Target: DNA-binding PadR family transcriptional regulator from Halobacteroidaceae

Target sequence: MSDYKGKLNRQFPAKISTTAFTSIYILHLVDKFGKMYGQKILDTIEEQMGTRWKPSRGMVYPLLREMEEEGYLKAWWDEPDKRSIRYYKITEEGAEHLEKMKIKYKSSFRDARKIVEITIDEIYDGNI

Starting minibinder sequence: SAGEEAARRLRRAVRVVQGFLEDDNLSLATLQFMAEYIRRILGRYADVASDDEEHRRQRIAYSAELRRLLQEVRRRIAAAKRRLAQ

Folding the sequences together gives this model.
Amino acid sequence: MSDYKGKLNRQFPAKISTTAFTSIYILHLVDKFGKMYGQKILDTIEEQMGTRWKPSRGMVYPLLREMEEEGYLKAWWDEPDKRSIRYYKITEEGAEHLEKMKIKYKSSFRDARKIVEITIDEIYDGNI
Amino acid sequence: SAGEEAARRLRRAVRVVQGFLEDDNLSLATLQFMAEYIRRILGRYADVASDDEEHRRQRIAYSAELRRLLQEVRRRIAAAKRRLAQ
């Protein structure tokens, strides 16, 4: 957890927290690819985002645990006796939750994109 | 199968929308996105052919419920717009 409790709301004016953004993205990936183990989720985000943004293991694994506890993900060990790789699969409840979050946060993503567009036009004359 | 997937997606959309509508204080933006979501799900899945009679029956039933829910969402949009005009 971050030591900056109030800082979870200190973000671009679009009013979406890092936690909410990351949770939506994780559920989306697991839904899209069927099942994924934790490191594969991290690797996939890194592939898609490049150097622009990489959530830490300290952010991702607690979110995975929380989503499992809430019933949005089902998890199991690849080899239960070894506990070497833990797989995650989205549940129907998780897929439903993902659709709800996408509806709830859509205006936040639209606003973030628009604010960036306005900023680019004003500061850079559209040249970036 | 395509028919099974369509029935499942329509059922999921019904549950998502019904869950939202339990809240009487939805914003205009959320209501508009719900209407868009319902229209998109109906457009993609309502007419998908089914080899299985159970999935065909489910597809028809869930599509009908989504159309009913769309009318409720539209009523709430109109009410929300009236409140903003005051």
């Amino acid at each position: 957890m971050s030591d900056y409790k109030g800082k979870l709301n200190r973000q671009f004016p679009a009013k979406i927290s890092t936690t909410a953004f990351t949770s939506i993205y994780i559920l989306h990936l697991v839904d899209k690819f069927g099942k994924m183990y934790g490191q594969k989720i991290l690797d996939t985000i890194e592939e898609q985002m490049g150097t622009r943004w990489k959530p830490s293991r300290g952010m991702v694994y607690p979110l995975l645990r929380e989503m499992e506890e809430e019933g949005y993900l089902k998890a199991w060990w690849d080899e239960p006796d070894k506990r070497s790789i833990r797989y995650y699969k989205i549940t129907e409840e998780g897929a439903e939750h993902l659709e709800k979050m996408k509806i709830k946060y859509k205006s936040s993503f639209r606003d973030a994109r628009k604010i960036v567009e306005i900023t680019i036009d004003e500061i850079y004359d559209g040249n970036i | 199968s395509a028919g099974e997937e369509a029935a499942r997606r329509l059922r999921r959309a019904v549950r998502v929308v019904q869950g939202f509508l339990e809240d009487d204080n939805l914003s205009l933006a959320t209501l508009q996105f719900m209407a868009e979501y319902i229209r998109r799900i109906l457009g993609r899945y309502a007419d998908v052919a089914s080899d299985d009679e159970e999935h065909r029956r489910q597809r028809i039933a869930y599509s009908a419920e989504l159309r009913r829910l769309l009318q409720e969402v539209r009523r709430r949009i109109a009410a929300a717009k009236r409140r903003l005009a005051q």

All structures and outcomes here are computed predictions, not laboratory measurements.

## Mutant 1: Phe20 to Leu

What happens when Phe20, on the binder's first helix, becomes Leu?

Prediction: Predicted affinity is far higher than for the starting design. Leu20 rests against the same target residues as Phe20 did, Lys100 and Ile103, while binder Tyr37 loses its contact with target Glu99. Since the partners at position 20 are unchanged, the likely explanation is fit: a smaller, more flexible hydrophobic side chain may settle there more easily than a rigid ring. This mutant becomes the reference, the design on which further mutations are made.

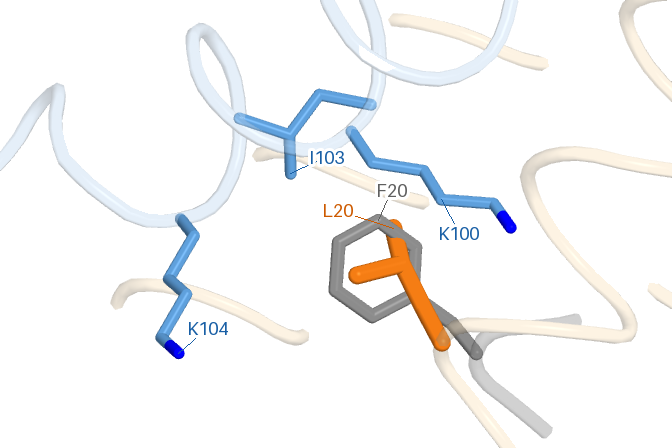
Phe20 to Leu beside target Lys100, Ile103 and Lys104, with the old side chain in gray, the new one in orange and target residues in blue. Dashes in these pictures mark polar contacts in a single prediction; only those that persist from model to model count as bonds in the text.

## Mutant 2: Leu20 to Val

How does a still smaller side chain fare, with binder Leu20 changed to Val?

Prediction: The mutant scores below the reference. Val20 keeps the contact with target Lys100 and picks up Lys104, but loses Ile103. Valine is shorter and branches close to the backbone, so it probably cannot cover the hydrophobic surface that leucine reaches. Leu20 stays.

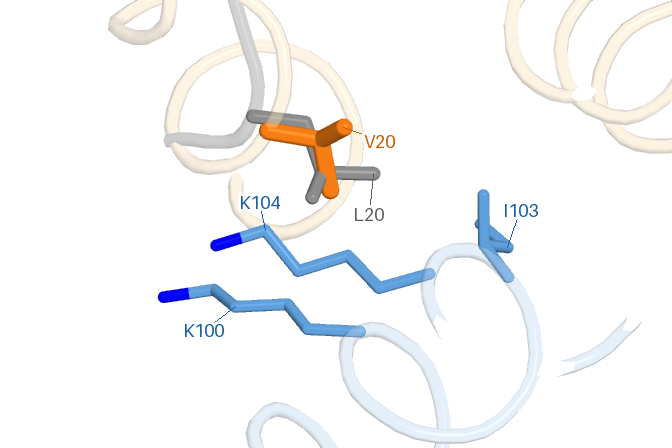
Leu20 to Val, with target Lys100, Ile103 and Lys104.

## Mutant 3: Arg12 to Lys

Arg12 to Lys keeps a positive charge on the binder's first helix. What is the effect?

Prediction: Predicted affinity decreases. Arg12 forms a salt bridge with target Glu92 and lies against Ala95 and Glu96. Lys12 keeps the latter contacts and adds target Glu99, but makes no salt bridge. Binder Arg11 pairs with Glu92 instead, and binder Tyr37 regains Glu99, apparently without making up the loss. Arginine's longer reach and broad charged tip seem to matter, and Arg12 is retained.

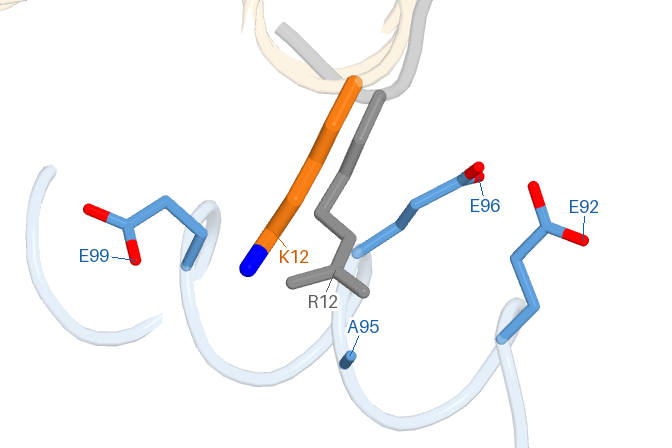
Arg12 to Lys, with target Glu92, Ala95, Glu96 and Glu99.

## Mutant 4: Arg8 to Met and Val16 to Asn

What follows from changing both Arg8 to Met and Val16 to Asn on the binder's first helix?

Prediction: The pair is predicted to impair binding severely and is discarded. The mutant cannot be placed reliably on the target. In the reference, Arg8 only grazes target Glu92, whereas Val16 nestles among Glu96, Glu99 and Lys100. A polar amide may be a poor match for the carbon-rich stems of those side chains, although the two mutations cannot be judged separately.

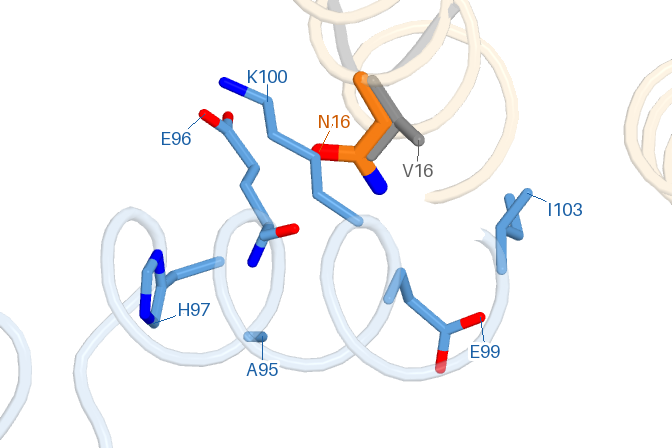
Val16 to Asn, overlaid on the reference pose, with target residues including Glu96, Glu99 and Lys100.

## Mutant 5: Arg12 to Gly

What if binder Arg12 becomes Gly, which has no side chain?

Prediction: Predicted affinity is much lower, so the reference stands. Gly12 makes only faint contact with target Glu96, and both the bridge to Glu92 and the contact with Ala95 vanish. Binder Arg11 and Arg15 now pair with Glu92, which suggests that nearby charge cannot replace a side chain filling this site. Glycine may also loosen the helix.

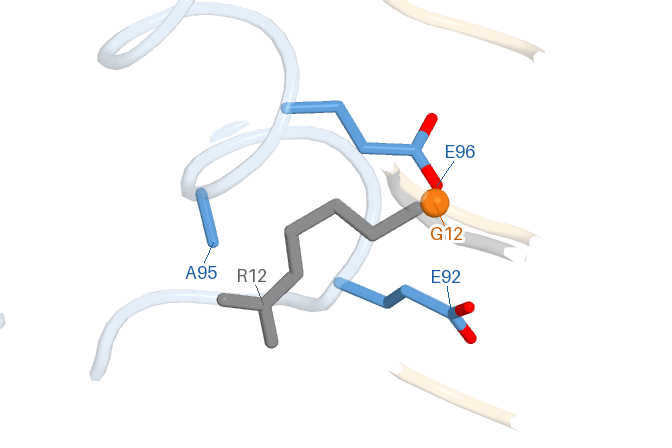
Arg12 to Gly, with target Glu92, Ala95 and Glu96.

## Mutant 6: Gln32 to Lys and Gly43 to Glu

Gln32 to Lys and Gly43 to Glu add opposite charges to the binder's second helix. How does the design respond?

Prediction: Predicted affinity is essentially unchanged. Neither position has a consistent partner on the target before or after, which may explain why the charges are tolerated. Binder Arg12 loses its contact with target Glu96 at no evident cost. Neither mutation is carried forward.

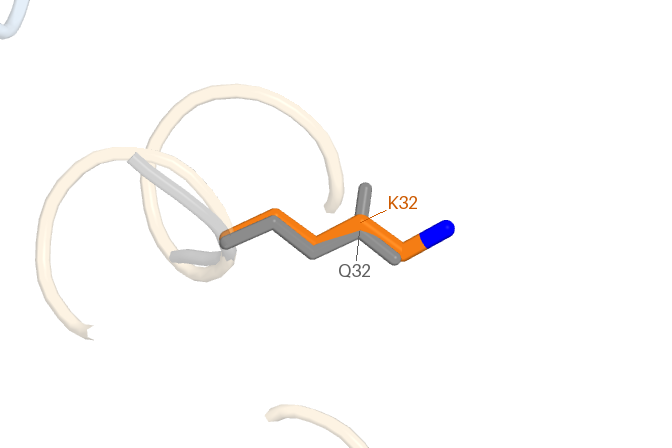
Gln32 to Lys, with no target residue near enough to show.

## Mutant 7: Thr30 to Lys and Tyr37 to Trp

How do Thr30 to Lys and Tyr37 to Trp, both on the binder's second helix, fare together?

Prediction: This mutant scores far below the reference and is dropped. Its bound arrangement is uncertain. In the reference, Tyr37 leans on target Ile103, and Thr30 lightly brushes Ile103 and Lys104. Tryptophan might crowd Ile103, or the new lysine might be repelled by Lys104. Either mutation, or both, could be responsible.

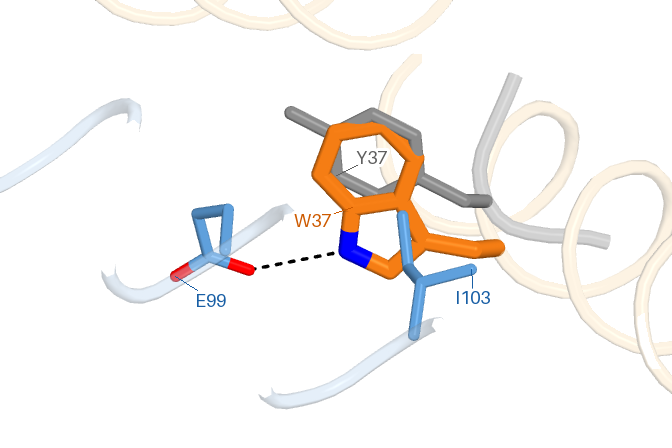
Tyr37 to Trp, with target Glu99 and Ile103.

## Mutant 8: Leu20 to Trp

What does a large aromatic side chain do when binder Leu20 becomes Trp?

Prediction: Predicted affinity decreases sharply. Leu20 sits against target Lys100 and Ile103, but with Trp20 no dependable complex emerges. Considered alongside phenylalanine and valine, this suggests a site that needs some reach yet has little room for rings. Leucine remains in place.

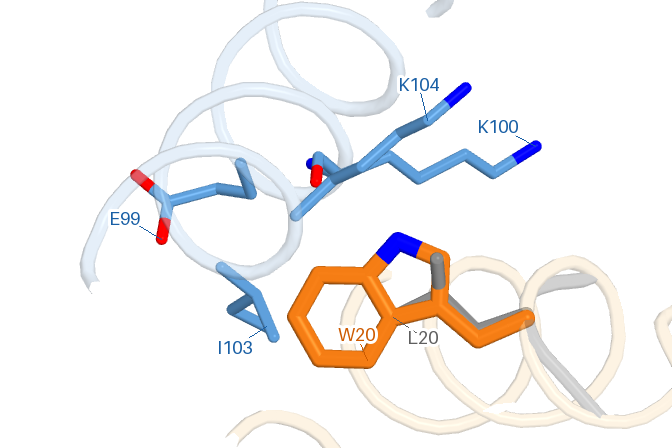
Leu20 to Trp, overlaid on the reference pose, with target Glu99, Lys100, Ile103 and Lys104.

## Mutant 9: Leu26 to Ile

Does it matter if Leu26, in a binder loop, becomes Ile?

Prediction: The mutant scores about level with the reference and is not adopted. Neither side chain makes lasting contact with the target. The swap preserves size and hydrophobic character, so it probably changes little that the target encounters.

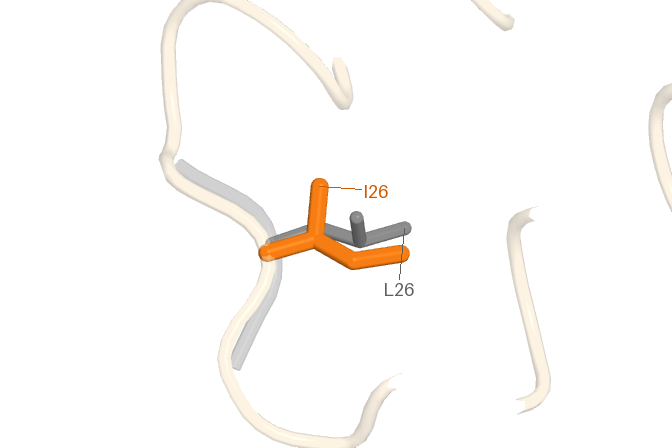
Leu26 to Ile, with no target residue close enough to draw.

## Mutant 10: Arg15 to Trp

What comes of changing Arg15 to Trp on the binder's first helix?

Prediction: The mutation is predicted to impair binding. Arg15 both lies along target Glu96 and forms a salt bridge with it. Trp15 still touches that residue but has no charge to offer. The lost pairing is the likely cost on this acidic stretch of the target, and Arg15 is kept.

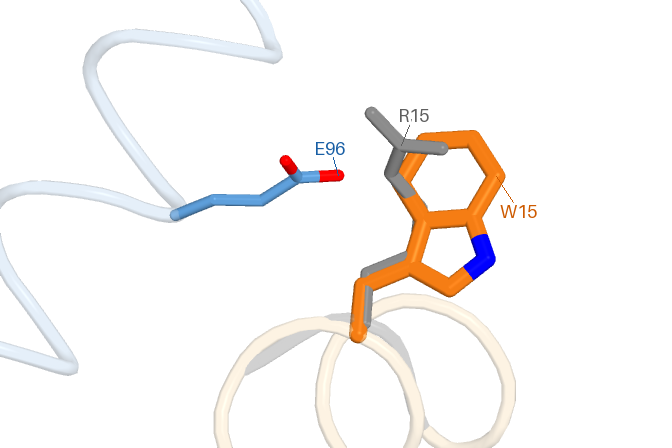
Arg15 to Trp, with target Glu96.

## Mutant 11: Glu36 to Trp

On the binder's second helix, what is the effect of Glu36 to Trp?

Prediction: Predicted affinity is far lower, and the mutation is rejected. Glu36 is in marginal contact with target Lys106, while Trp36 finds no stable partner. Binder Phe33 also changes contacts, gaining target Ile103 and losing Ser107. Removing a negative charge near Lys106 and disturbing a neighbor with a bulky ring may both contribute.

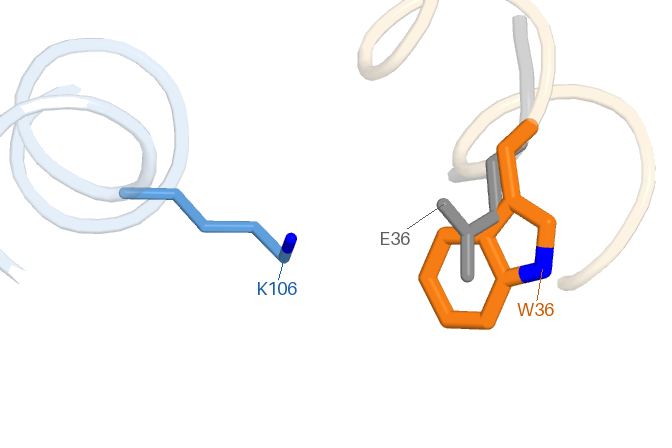
Glu36 to Trp, with target Lys106.

## Mutant 12: Arg12 to Trp

How does the binder fare when Arg12 becomes Trp, trading charge for a broad ring?

Prediction: It scores far below the reference, which keeps Arg12. No trustworthy placement on the target is found, so the new contacts are unknown. Tryptophan cannot reproduce the salt bridge to target Glu92, and its rigid ring may fit poorly where arginine lies across Ala95 and Glu96.

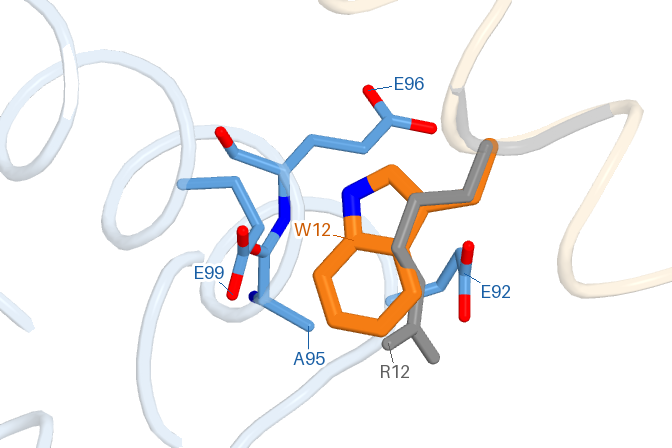
Arg12 to Trp, overlaid on the reference pose, with target Glu92, Ala95, Glu96 and Glu99.

## Mutant 13: Arg12 to Lys and Leu20 to Ile

What happens when two conservative binder mutations, Arg12 to Lys and Leu20 to Ile, are combined?

Prediction: Predicted affinity decreases greatly, and neither is kept. The complex is too uncertain to read contacts from. Lys12 alone gives up the bridge to target Glu92 with a milder loss, so Ile20 probably adds to the damage. Like valine, isoleucine branches near the backbone and may meet target Lys100 and Ile103 less well than leucine does.

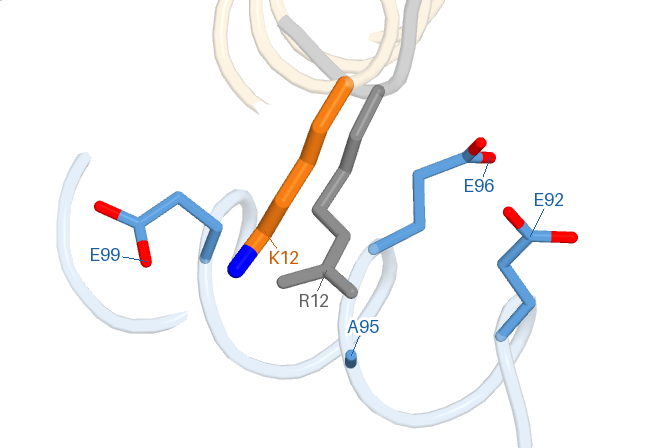
Arg12 to Lys in the double mutant, with target Glu92, Ala95, Glu96 and Glu99.

## Mutant 14: Glu36 to Ser

What if binder Glu36 becomes Ser, a small neutral residue?

Prediction: Predicted affinity is lower. The light contact between Glu36 and target Lys106 disappears, and Ser36 makes no regular contact in its place. Because serine adds no bulk, the result points to the negative charge as useful even without close contact. Glu36 stays.

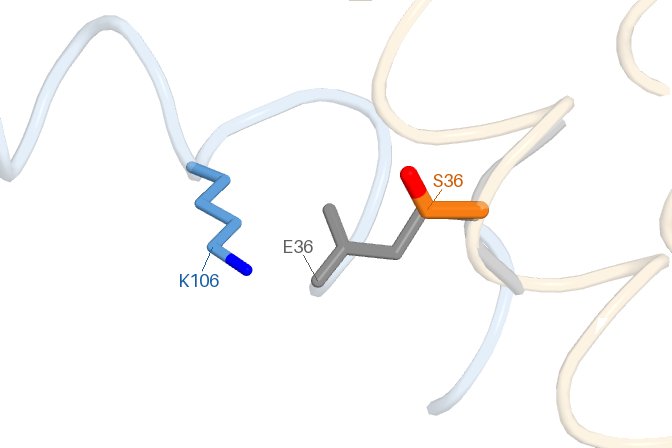
Glu36 to Ser, with target Lys106.

## Mutant 15: Arg8 to Ala and Met34 to Asp

How does the binder respond to Arg8 to Ala on its first helix together with Met34 to Asp on its second?

Prediction: The combination is predicted to impair binding heavily and is set aside. It yields no convincing bound structure. In the reference, Arg8 just reaches target Glu92 and Met34 skims Ile103, contacts too slight to explain the loss readily. Aspartate may be unwelcome in hydrophobic surroundings, or the charge of Arg8 may count, but neither mutation is tested alone.

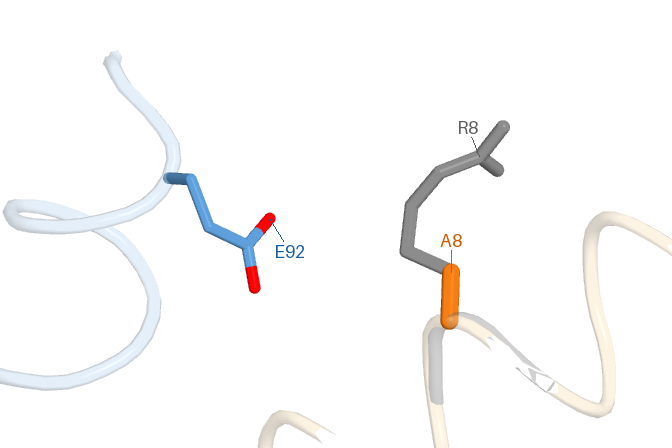
Arg8 to Ala, overlaid on the reference pose, with target Glu92.

## Mutant 16: Arg9 to Met and Ser63 to Ala

What results from Arg9 to Met on the binder's first helix and Ser63 to Ala on its third?

Prediction: Predicted affinity increases. Neither position engages the target consistently in either design, so the contacts do not explain the gain. Methionine and alanine both suit helices, and an effect on the binder's own fold is possible, though neither can be credited individually. Both mutations enter the new reference, joining Leu20.

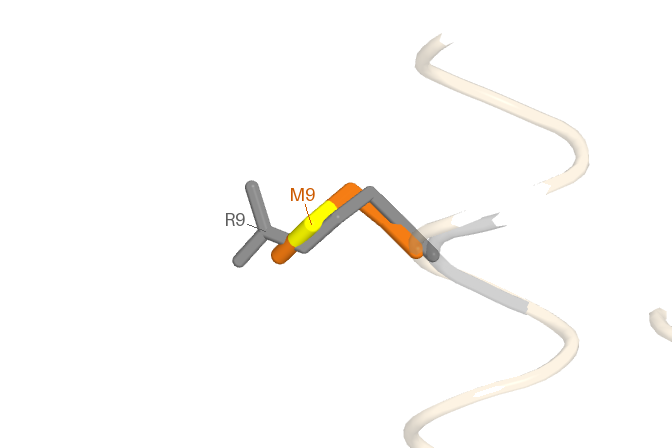
Arg9 to Met, with no target residue near enough to appear.

## Mutant 17: Arg11 to Leu and Glu36 to Leu

Arg11 to Leu and Glu36 to Leu remove a charge from each of the binder's first two helices. What follows?

Prediction: The mutant scores below the reference and is not retained. In the current reference, Glu36 forms a salt bridge with target Lys106, while Arg11 only brushes Glu92 and Glu96. Neither leucine holds a contact with the target. Losing the bridge is a plausible cause that agrees with the other mutants at position 36, although the Arg11 mutation may contribute.

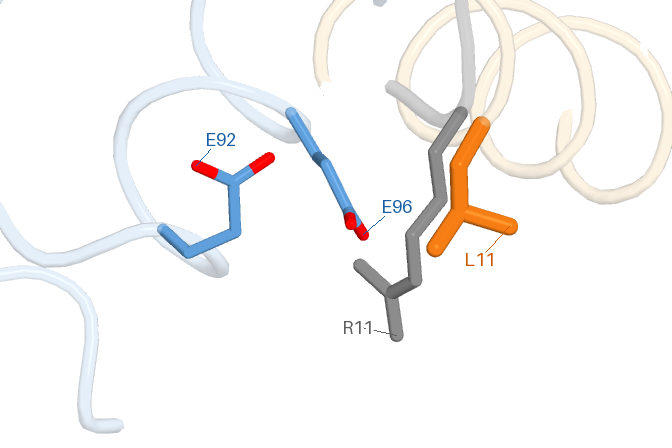
Arg11 to Leu, with target Glu92 and Glu96.

## Mutant 18: Phe33 to Asp

What happens when Phe33, on the binder's second helix, becomes the small, acidic Asp?

Prediction: The mutation is predicted to improve binding. Phe33 lies against target Lys106, Ser107 and Arg110, a polar and positively charged patch. Asp33 gives up Ser107, stays against Lys106 and forms a salt bridge with Arg110. A complementary charge appears to suit this patch better than a hydrophobic ring does. This mutant becomes the reference.

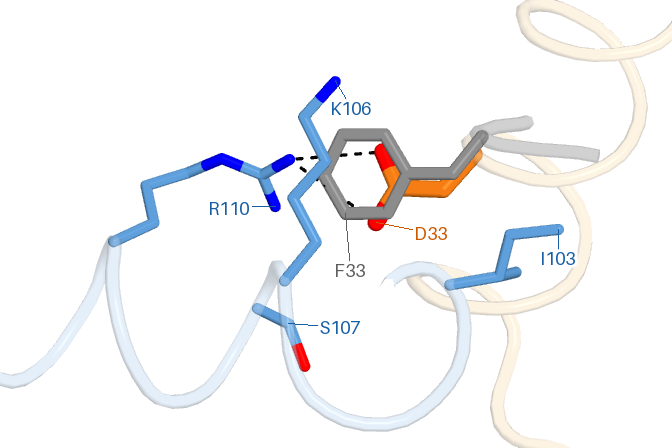
Phe33 to Asp, with target Ile103, Lys106, Ser107 and Arg110.

## Mutant 19: Ala29 to Asp

What does another acid do one turn away on the same binder helix, with Ala29 changed to Asp?

Prediction: Predicted affinity stays about the same. Ala29 scarcely reaches target Ser107, and Asp29 makes fuller contact with it but forms no salt bridge. That extra contact seems to add little, so the reference keeps Ala29.

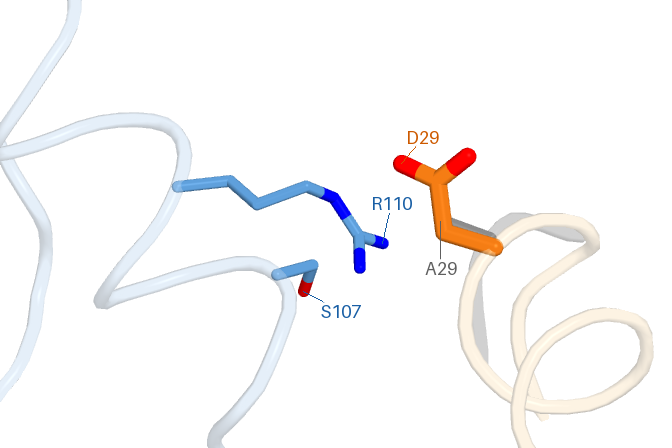
Ala29 to Asp, with target Ser107 and Arg110.

## What the predictions favor

The best design overall is mutant 18, which carries Arg9 to Met, Phe20 to Leu, Phe33 to Asp and Ser63 to Ala. Its predicted affinity is far higher than that of the starting design, and its interface is modelled with confidence.

Final sequence: SAGEEAARMLRRAVRVVQGLLEDDNLSLATLQDMAEYIRRILGRYADVASDDEEHRRQRIAYAAELRRLLQEVRRRIAAAKRRLAQ

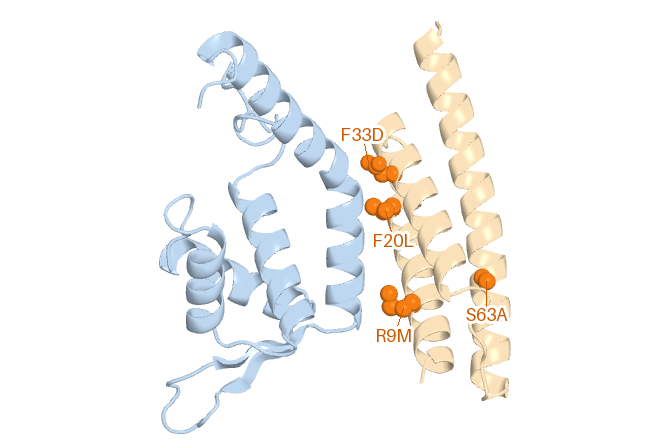
The whole final complex, with the target in pale blue, the binder in pale orange and side chains that differ from the start as orange spheres.

The predictions favor a binder that matches three zones of a helical target surface. At the acidic end, they favor arginine at binder positions 12 and 15, paired with target Glu92 and Glu96 respectively. Tryptophan lowers predicted affinity at both, as do glycine and even lysine at position 12.

In the middle, binder Val16, Leu20 and Tyr37 cover target Ile103 and the neighboring Glu96, Glu99, Lys100 and Lys104. Shape appears decisive at position 20, where leucine outranks both the shorter valine and the aromatic residues tried. Polar replacements for binder Val16 or Met34 and a larger ring at position 37 call for caution, though that evidence comes only from double mutants.

At the basic end, the predictions favor acidic side chains: binder Asp33 paired with target Arg110, and binder Glu36 near target Lys106, although the latter salt bridge appears in only some designs. To preserve predicted affinity, keep opposite charges facing both ends of the site, keep a well-fitted leucine between them, and avoid trading any of these for bulky rings.